Nanobody substitutions against a PemK/MazF family toxin

The target is a type II toxin-antitoxin system PemK/MazF family toxin from Bacillaceae: MKPRRVVVISSDDINQNDEFEYILVAPINTIKEQERNKDWYSILKDDEHPIYTYIPNEKFERYVDLSQTASIHKSLLLKKYNKVDQERWCVLEENLLHCLSLGIFEGDAPGD

The starting nanobody, numbered sequentially along its chain, is: QVQLVESGGGLVQAGGSLRLSCAASGSTSGLYTMGWYRQAPGKQREVVATSRSNGGTRYADSVKGRFTISRDNDKNTVDLQMNNLKPEDTADYYCRAVIYLSAPDIYSYWGQGTQVTVSS

Folding the sequences together gives this model.
């Protein structure tokens, strides 16, 4: 099984604190050439996809898939790459708010 | 299939205001984003403003503070209030709707466009 690229989406307060053994990640997938003529690619490139976030790269275009967000043990991280660019991170955060319905489902169901 | 009908374009003097409106009809289940794009002659189409179904909005830097997008989820309409218009705002303005059904089933639809001309 090959290692997979992920982005860490949990905060640095969790990521860098040795008392927390787990972090939240989402996978990063490479965009295949045959996908470039499809609607979802155009929508992705315009930053209008609610689940995928476009990540430019010199060799390969990629995207973050928030539907596959997972909690993993910190020991599973094999290699650290560059940080996601700040402008791209802001788009990812908008999608994260959508995907998690923050304020309703943060583990505290306050109206229930 | 979704149909988009724009209205409100026209000729206006610099410093003036216009309000664009767009109504979506047809198979509007999963209507996620409605927004406005524009294309001036000889230029690529660019985003102007978008409104997500959760209330999130995004604006191009060139229109922040002058344009306001608003959405009526009951009517499936999106409006663009354009204030303090400048000659560089002259373009064809297009409504776009993004329908999200699932991660692979996402589609966009475009209106026919409405012309905005801002004279000096």
């Amino acid at each position: 099984m090959k290692p997979r690229r992920v982005v860490v989406i949990s905060s640095d307060d969790i990521n860098q604190n040795d008392e927390f053994e787990y972090i939240l990640v989402a996978p990063i997938n490479t965009i295949k050439e045959q996908e470039r003529n499809k609607d979802w690619y155009s929508i992705l490139k315009d930053d209008e996809h609610p689940i995928y976030t476009y990540i430019p790269n010199e060799k390969f275009e990629r995207y973050v898939d928030l539907s596959q967000t997972a909690s993993i043990h910190k020991s599973l991280l094999l290699k650290k790459y560059n940080k996601v660019d700040q402008e791209r991170w802001c788009v990812l955060e908008e999608n994260l708010l959508h995907c998690l319905s923050l304020g309703i489902f943060e583990g505290d169901a306050p109206g229930d | 299939q979704v149909q988009l009908v724009e209205s409100g374009g026209g000729l206006v003097q610099a410093g003036g205001s216009l309000r664009l409106s767009c109504a979506a009809s047809g198979s509007t289940s999963g209507l996620y984003t409605m927004g406005w794009y524009r294309q001036a002659p000889g230029k690529q189409r660019e985003v102007v403003a978008t409104s997500r179904s959760n209330g999130g909005t995004r604006y191009a830097d060139s229109v922040k503070g002058r344009f306001t997008i608003s959405r009526d989820n009951d009517k499936n309409t999106v409006d663009l209030q354009m204030n303090n218009l400048k000659p560089e705002d002259t373009a064809d303005y297009y409504c776009r709707a993004v329908i999200y059904l699932s991660a692979p089933d996402i589609y966009s639809y475009w209106g026919q466009g409405t012309q905005v001309t801002v004279s000096s």

Nothing here was tested at the bench, and all structures and binding effects are computed predictions.

1. The first mutant is Y100G+I106L, in the binder's CDR3. Y100 rests on target P50 and I51, and I106 on target W40, I43 and H49. Predicted binding is about unchanged, so the starting design stays. G100 makes no lasting contact and L106 shifts to target H49 and P50, while binder P104 and Y107 pick up target Y52 and D39, perhaps offsetting the losses.

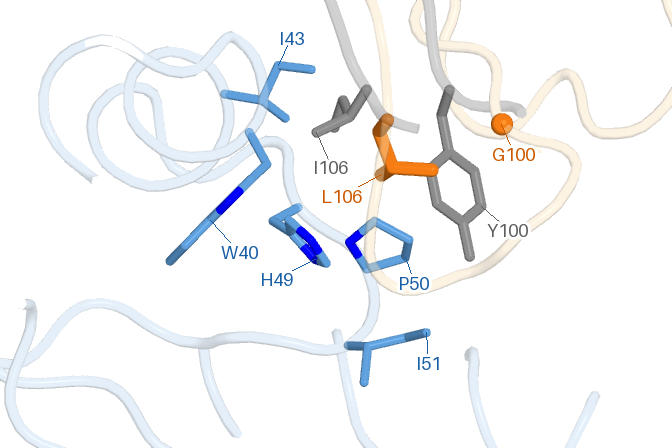
Y100G+I106L near target W40, I43, H49, P50 and I51, with old side chains gray, new ones orange and target residues blue. Dashes in these pictures mark polar contacts in a single prediction; the text counts only contacts that most of the models share.

2. Y32R replaces a CDR1 ring that lies against target P50 and H98. The mutant is predicted to bind far more weakly and is dropped. No reliable bound structure emerges; a long, charged side chain probably suits these rings poorly.

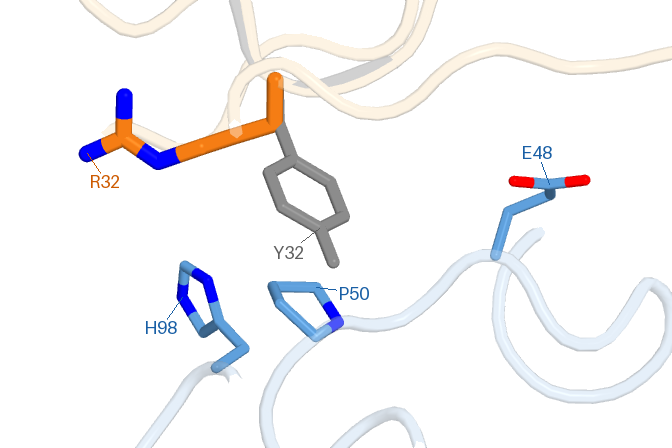
Y32R laid onto the earlier design's pose, with target E48, P50 and H98.

3. In R52F+V98Y, the CDR2 arginine being replaced hydrogen-bonds to target N95 and the D47 backbone, and the CDR3 valine touches target I43. The predicted effect is strongly negative, and neither substitution is kept. The binding position becomes uncertain. Phenylalanine cannot make arginine's hydrogen bonds and tyrosine may crowd the interface, but either could be responsible.

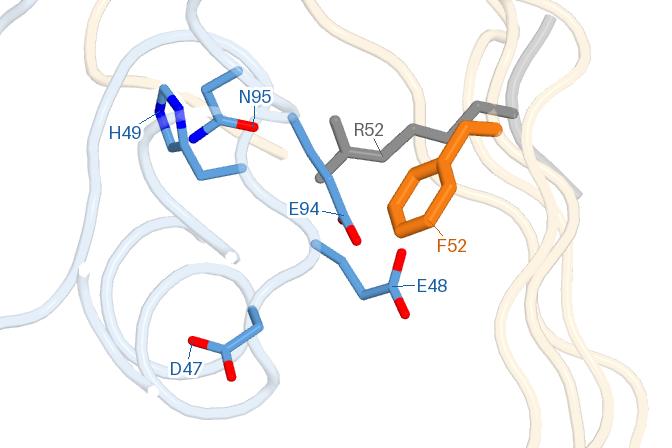
R52F laid onto the earlier design's pose, with target D47, E48, H49, E94 and N95.

4. N54Q lengthens a CDR2 residue that only grazes target H98. The mutant performs about the same in silico and is set aside. Q54 brushes target H98, G103 and I104, apparently too lightly to matter.

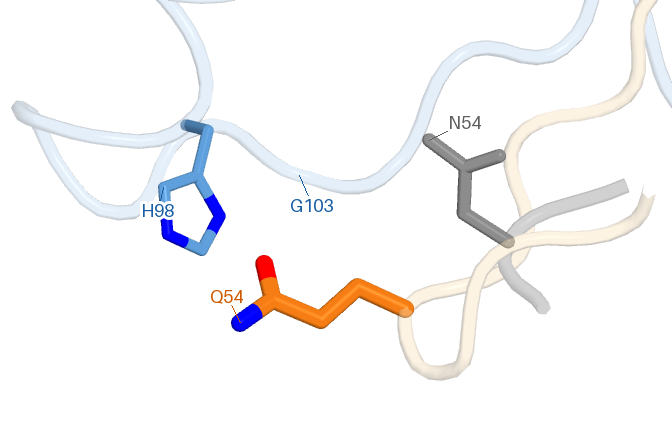
N54Q beside target H98 and G103.

5. I106L now comes alone, altering the binder side chain that sits against target W40, I43 and H49. It underperforms the starting design in silico and is dropped. Its placement on the target is unreliable, suggesting that isoleucine's branching fits better. The contacts do not explain why leucine is tolerated alongside Y100G.

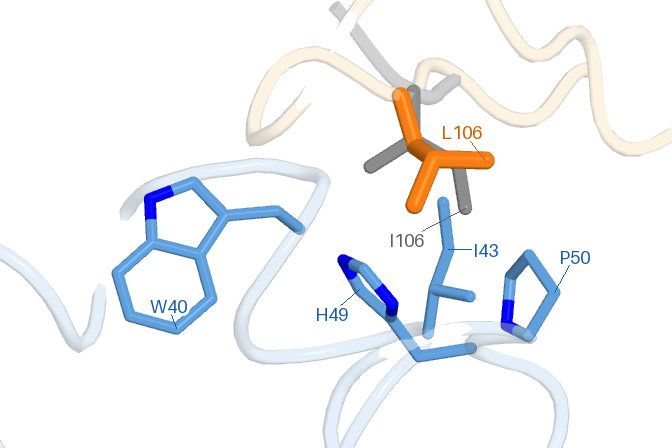
I106L with target W40, I43, H49 and P50.

6. T33S+Y100L changes a CDR1 threonine that skims target E48 and the CDR3 tyrosine over target P50 and I51. This mutant is predicted to bind more tightly and becomes the best design so far. S33 hydrogen-bonds to target E48, and L100 retains P50. Binder R96 adds a salt bridge to target E48, and binder Y107 meets target D39. Better pairing of the E48 carboxylate may help, though neither substitution can be credited alone.

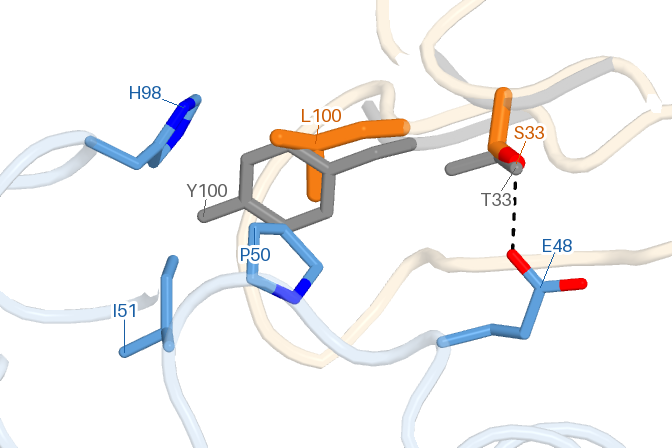
T33S+Y100L with target E48, P50, I51 and H98.

7. G56R+I106M alters a CDR2 glycine with no stable contact and the isoleucine against target W40, I43 and H49. Compared with the best design so far, the predicted effect is negative, so both are discarded. R56 only brushes the target, and M106 trades target W40 for P50. Target E48 gains binder T50 but loses binder Y37, R96 and V98. Either disturbance could account for the decline.

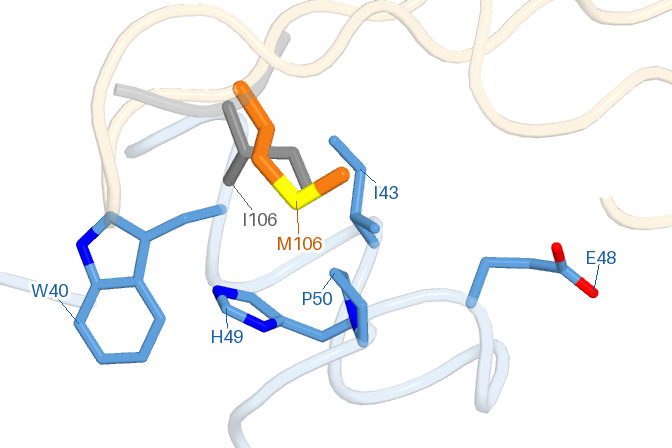
I106M with target W40, I43, E48, H49 and P50.

8. Next is R96W+A103L, in CDR3. R96 forms salt bridges with target D46 and E48, and A103 touches target I51. The mutant underperforms by a wide margin in silico and is not kept. W96 lies against target E48, which loses its hydrogen bonds from binder S33 and Y37 while gaining one from T50. L103 contacts target I51 and Y52. Removing a positive charge beside acidic residues is a plausible cause, although the leucine may contribute.

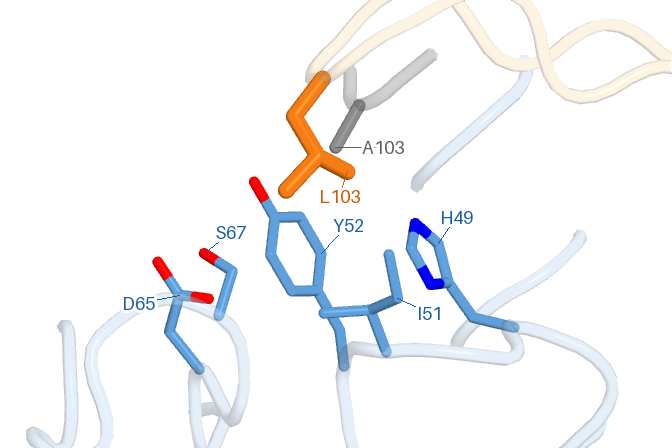
A103L with target H49, I51, Y52, D65 and S67.

9. V98I+Y107N changes CDR3 residues that contact target I43 and E48 (V98) and target D39 (Y107). It is predicted to bind more weakly, leaving the best design so far in place. I98 keeps the valine's partners, but N107 barely reaches D39, and target E48 exchanges binder Y37 and R96 for T50. The missing ring or the rearrangement around E48 may be the cost.

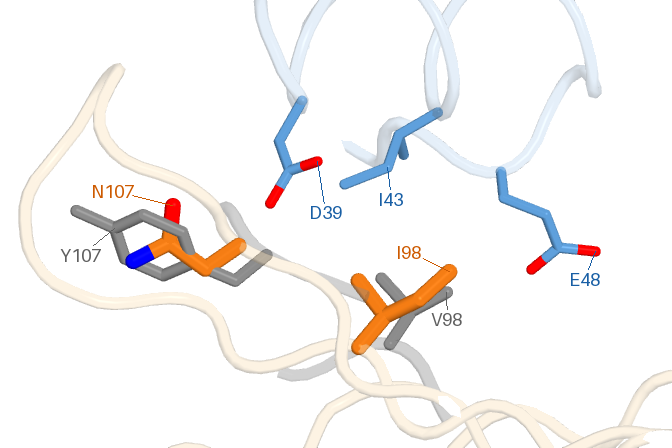
V98I+Y107N with target D39, I43 and E48.

10. Y32F removes the hydroxyl from the binder ring on target P50 and H98. The predicted effect is positive, and F32 is carried forward. It keeps the same partners, while the salt bridge from binder R96 to target E48 disappears. The contacts do not explain the gain, but the hydroxyl appears unnecessary.

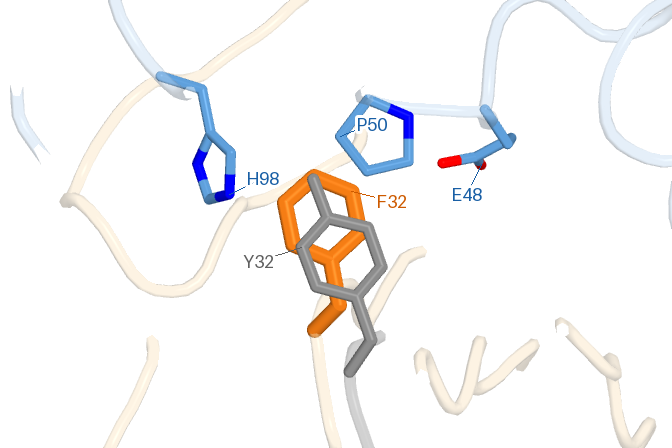
Y32F with target E48, P50 and H98.

11. F32S+V98A shrinks the binder side chains resting on target P50 and H98 and on target I43 and E48, respectively. The mutant is predicted to bind much more weakly and is dropped. No dependable complex is modelled, possibly because too much nonpolar surface is removed at once.

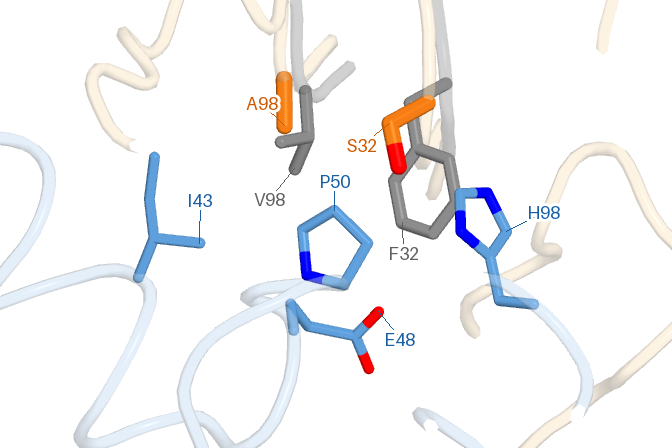
F32S+V98A with target I43, E48, P50 and H98.

12. F32V+V98D revisits the same binder ring on target P50 and H98 and the valine on target I43 and E48. It underperforms badly in silico and is also discarded. The binding position is again unresolved. Aspartate would put a negative charge near target E48, a likely penalty, though its effect cannot be separated from that of V32.

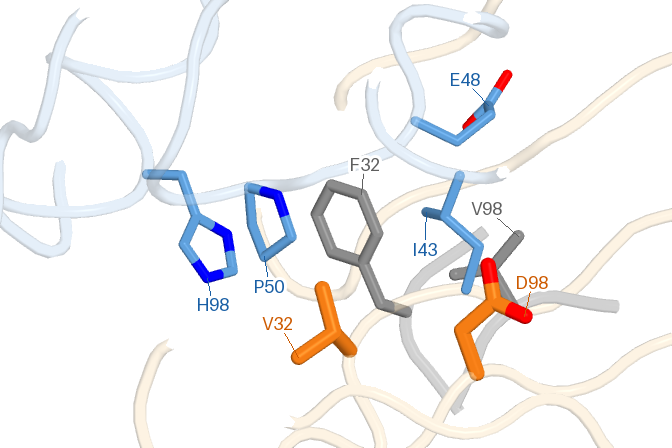
F32V+V98D with target I43, E48, P50 and H98.

13. P104R replaces a CDR3 proline in faint contact with target W40 and Y52. It outperforms the best design so far in silico and takes its place. R104 lies against both rings, forms a salt bridge with target E35 and hydrogen-bonds to target Y52 and Y63. Its length and positive charge probably suit this aromatic patch with an acidic neighbor.

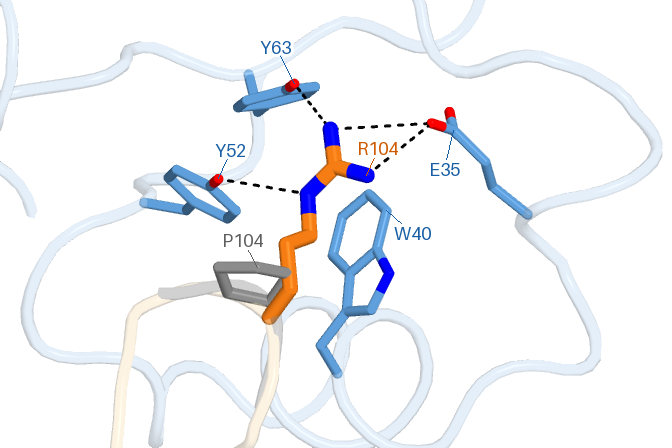
P104R with target E35, W40, Y52 and Y63.

14. N54G removes the side chain of a binder residue whose backbone now hydrogen-bonds to the backbone of target I104. The predicted effect is neutral, and N54 stays. G54 has no persistent contact, and binder A103 leaves target I51, so these interactions seem dispensable.

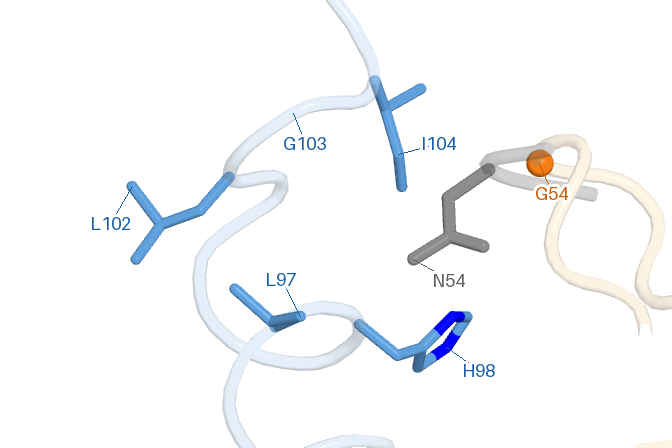
N54G with target L97, H98, L102, G103 and I104.

15. G55Q adds a side chain where CDR2 just grazes target I104. Predicted binding hardly moves, and the substitution is not adopted. Q55 skims target H98, L102, G103 and E106, consistent with a position at the interface's rim.

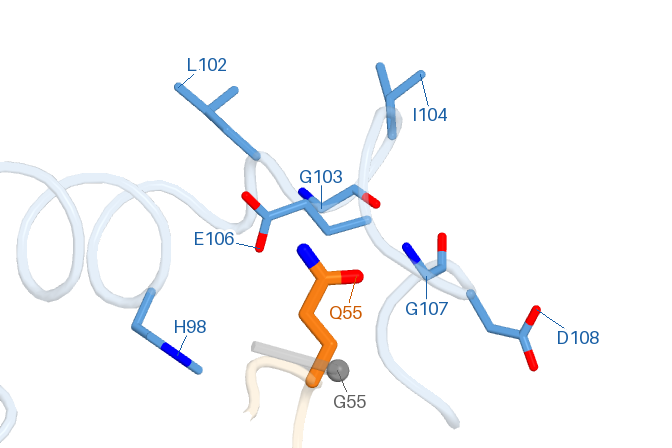
G55Q with target H98, L102, G103, I104 and E106.

16. T50V swaps a hydroxyl for a methyl on a CDR2 residue in light contact with target E48. The mutant is level with the best design so far in silico, so T50 remains. V50 sits closer against E48, and binder R52 and N54 gain contacts, while binder A103 loses target I51. These shifts may simply cancel.

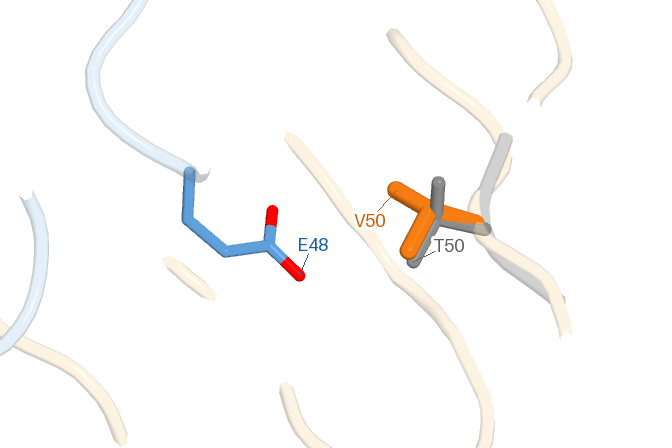
T50V beside target E48.

17. F32T+R104K replaces the binder ring on target P50 and H98 and the arginine engaging target E35, W40, Y52 and Y63. The mutant is predicted to bind more tightly, and both substitutions are kept. T32 retains only P50, and K104 stays on W40 and Y52 without the salt bridge or hydrogen bonds. These losses do not explain the improvement, and neither substitution is isolated. The result does suggest that a ring at 32 and arginine's polar contacts at 104 are optional.

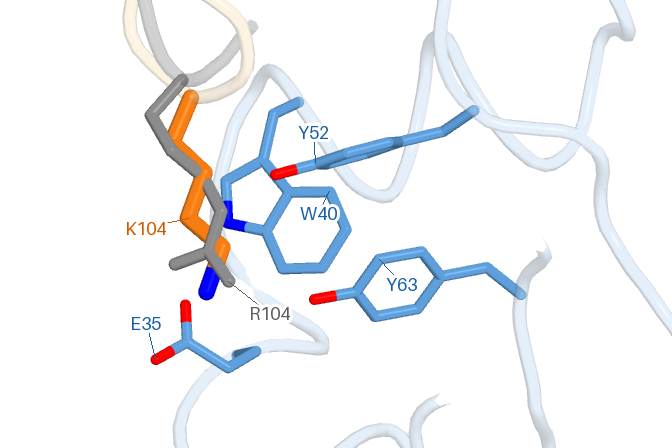
R104K with target E35, W40, Y52 and Y63.

The best design overall carries Y32T+T33S+Y100L+P104K, has a confidently modelled interface and is predicted to bind far more tightly than the start: QVQLVESGGGLVQAGGSLRLSCAASGSTSGLTSMGWYRQAPGKQREVVATSRSNGGTRYADSVKGRFTISRDNDKNTVDLQMNNLKPEDTADYYCRAVILLSAKDIYSYWGQGTQVTVSS

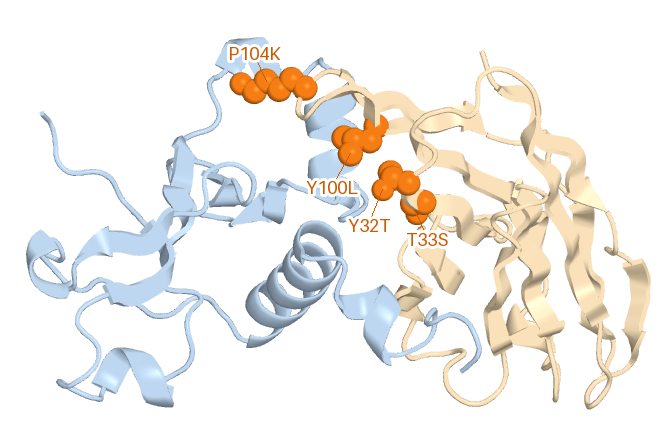
The final complex, with the target pale blue, the binder pale orange and side chains that differ from the start as orange spheres.

The predictions favor a binder that meets the target's acidic D46, D47 and E48 loop region with hydrogen-bond donors and positive charge. Binder S33 and framework Y37 bond to target E48, and binder R96 pairs with target D46. Binder R58 holds the target's D47 backbone and E94, while binder R52 bonds to target N95.

Beside this polar network, the predictions favor close nonpolar contact: binder V98 on target I43, L100 on P50 and I51, I106 on W40, I43 and H49, and Y107 against D39. Binder position 104 does well with a long, positive side chain across target W40 and Y52. Position 32 covers target P50 with tyrosine, phenylalanine or, alongside K104, threonine. Binder positions 50, 54 and 55 are indifferent to the substitutions tried.

The predictions argue against arginine at binder position 32 and against I106L alone. They also disfavor replacing binder R52, R96 or V98, although those positions were only ever changed together with another.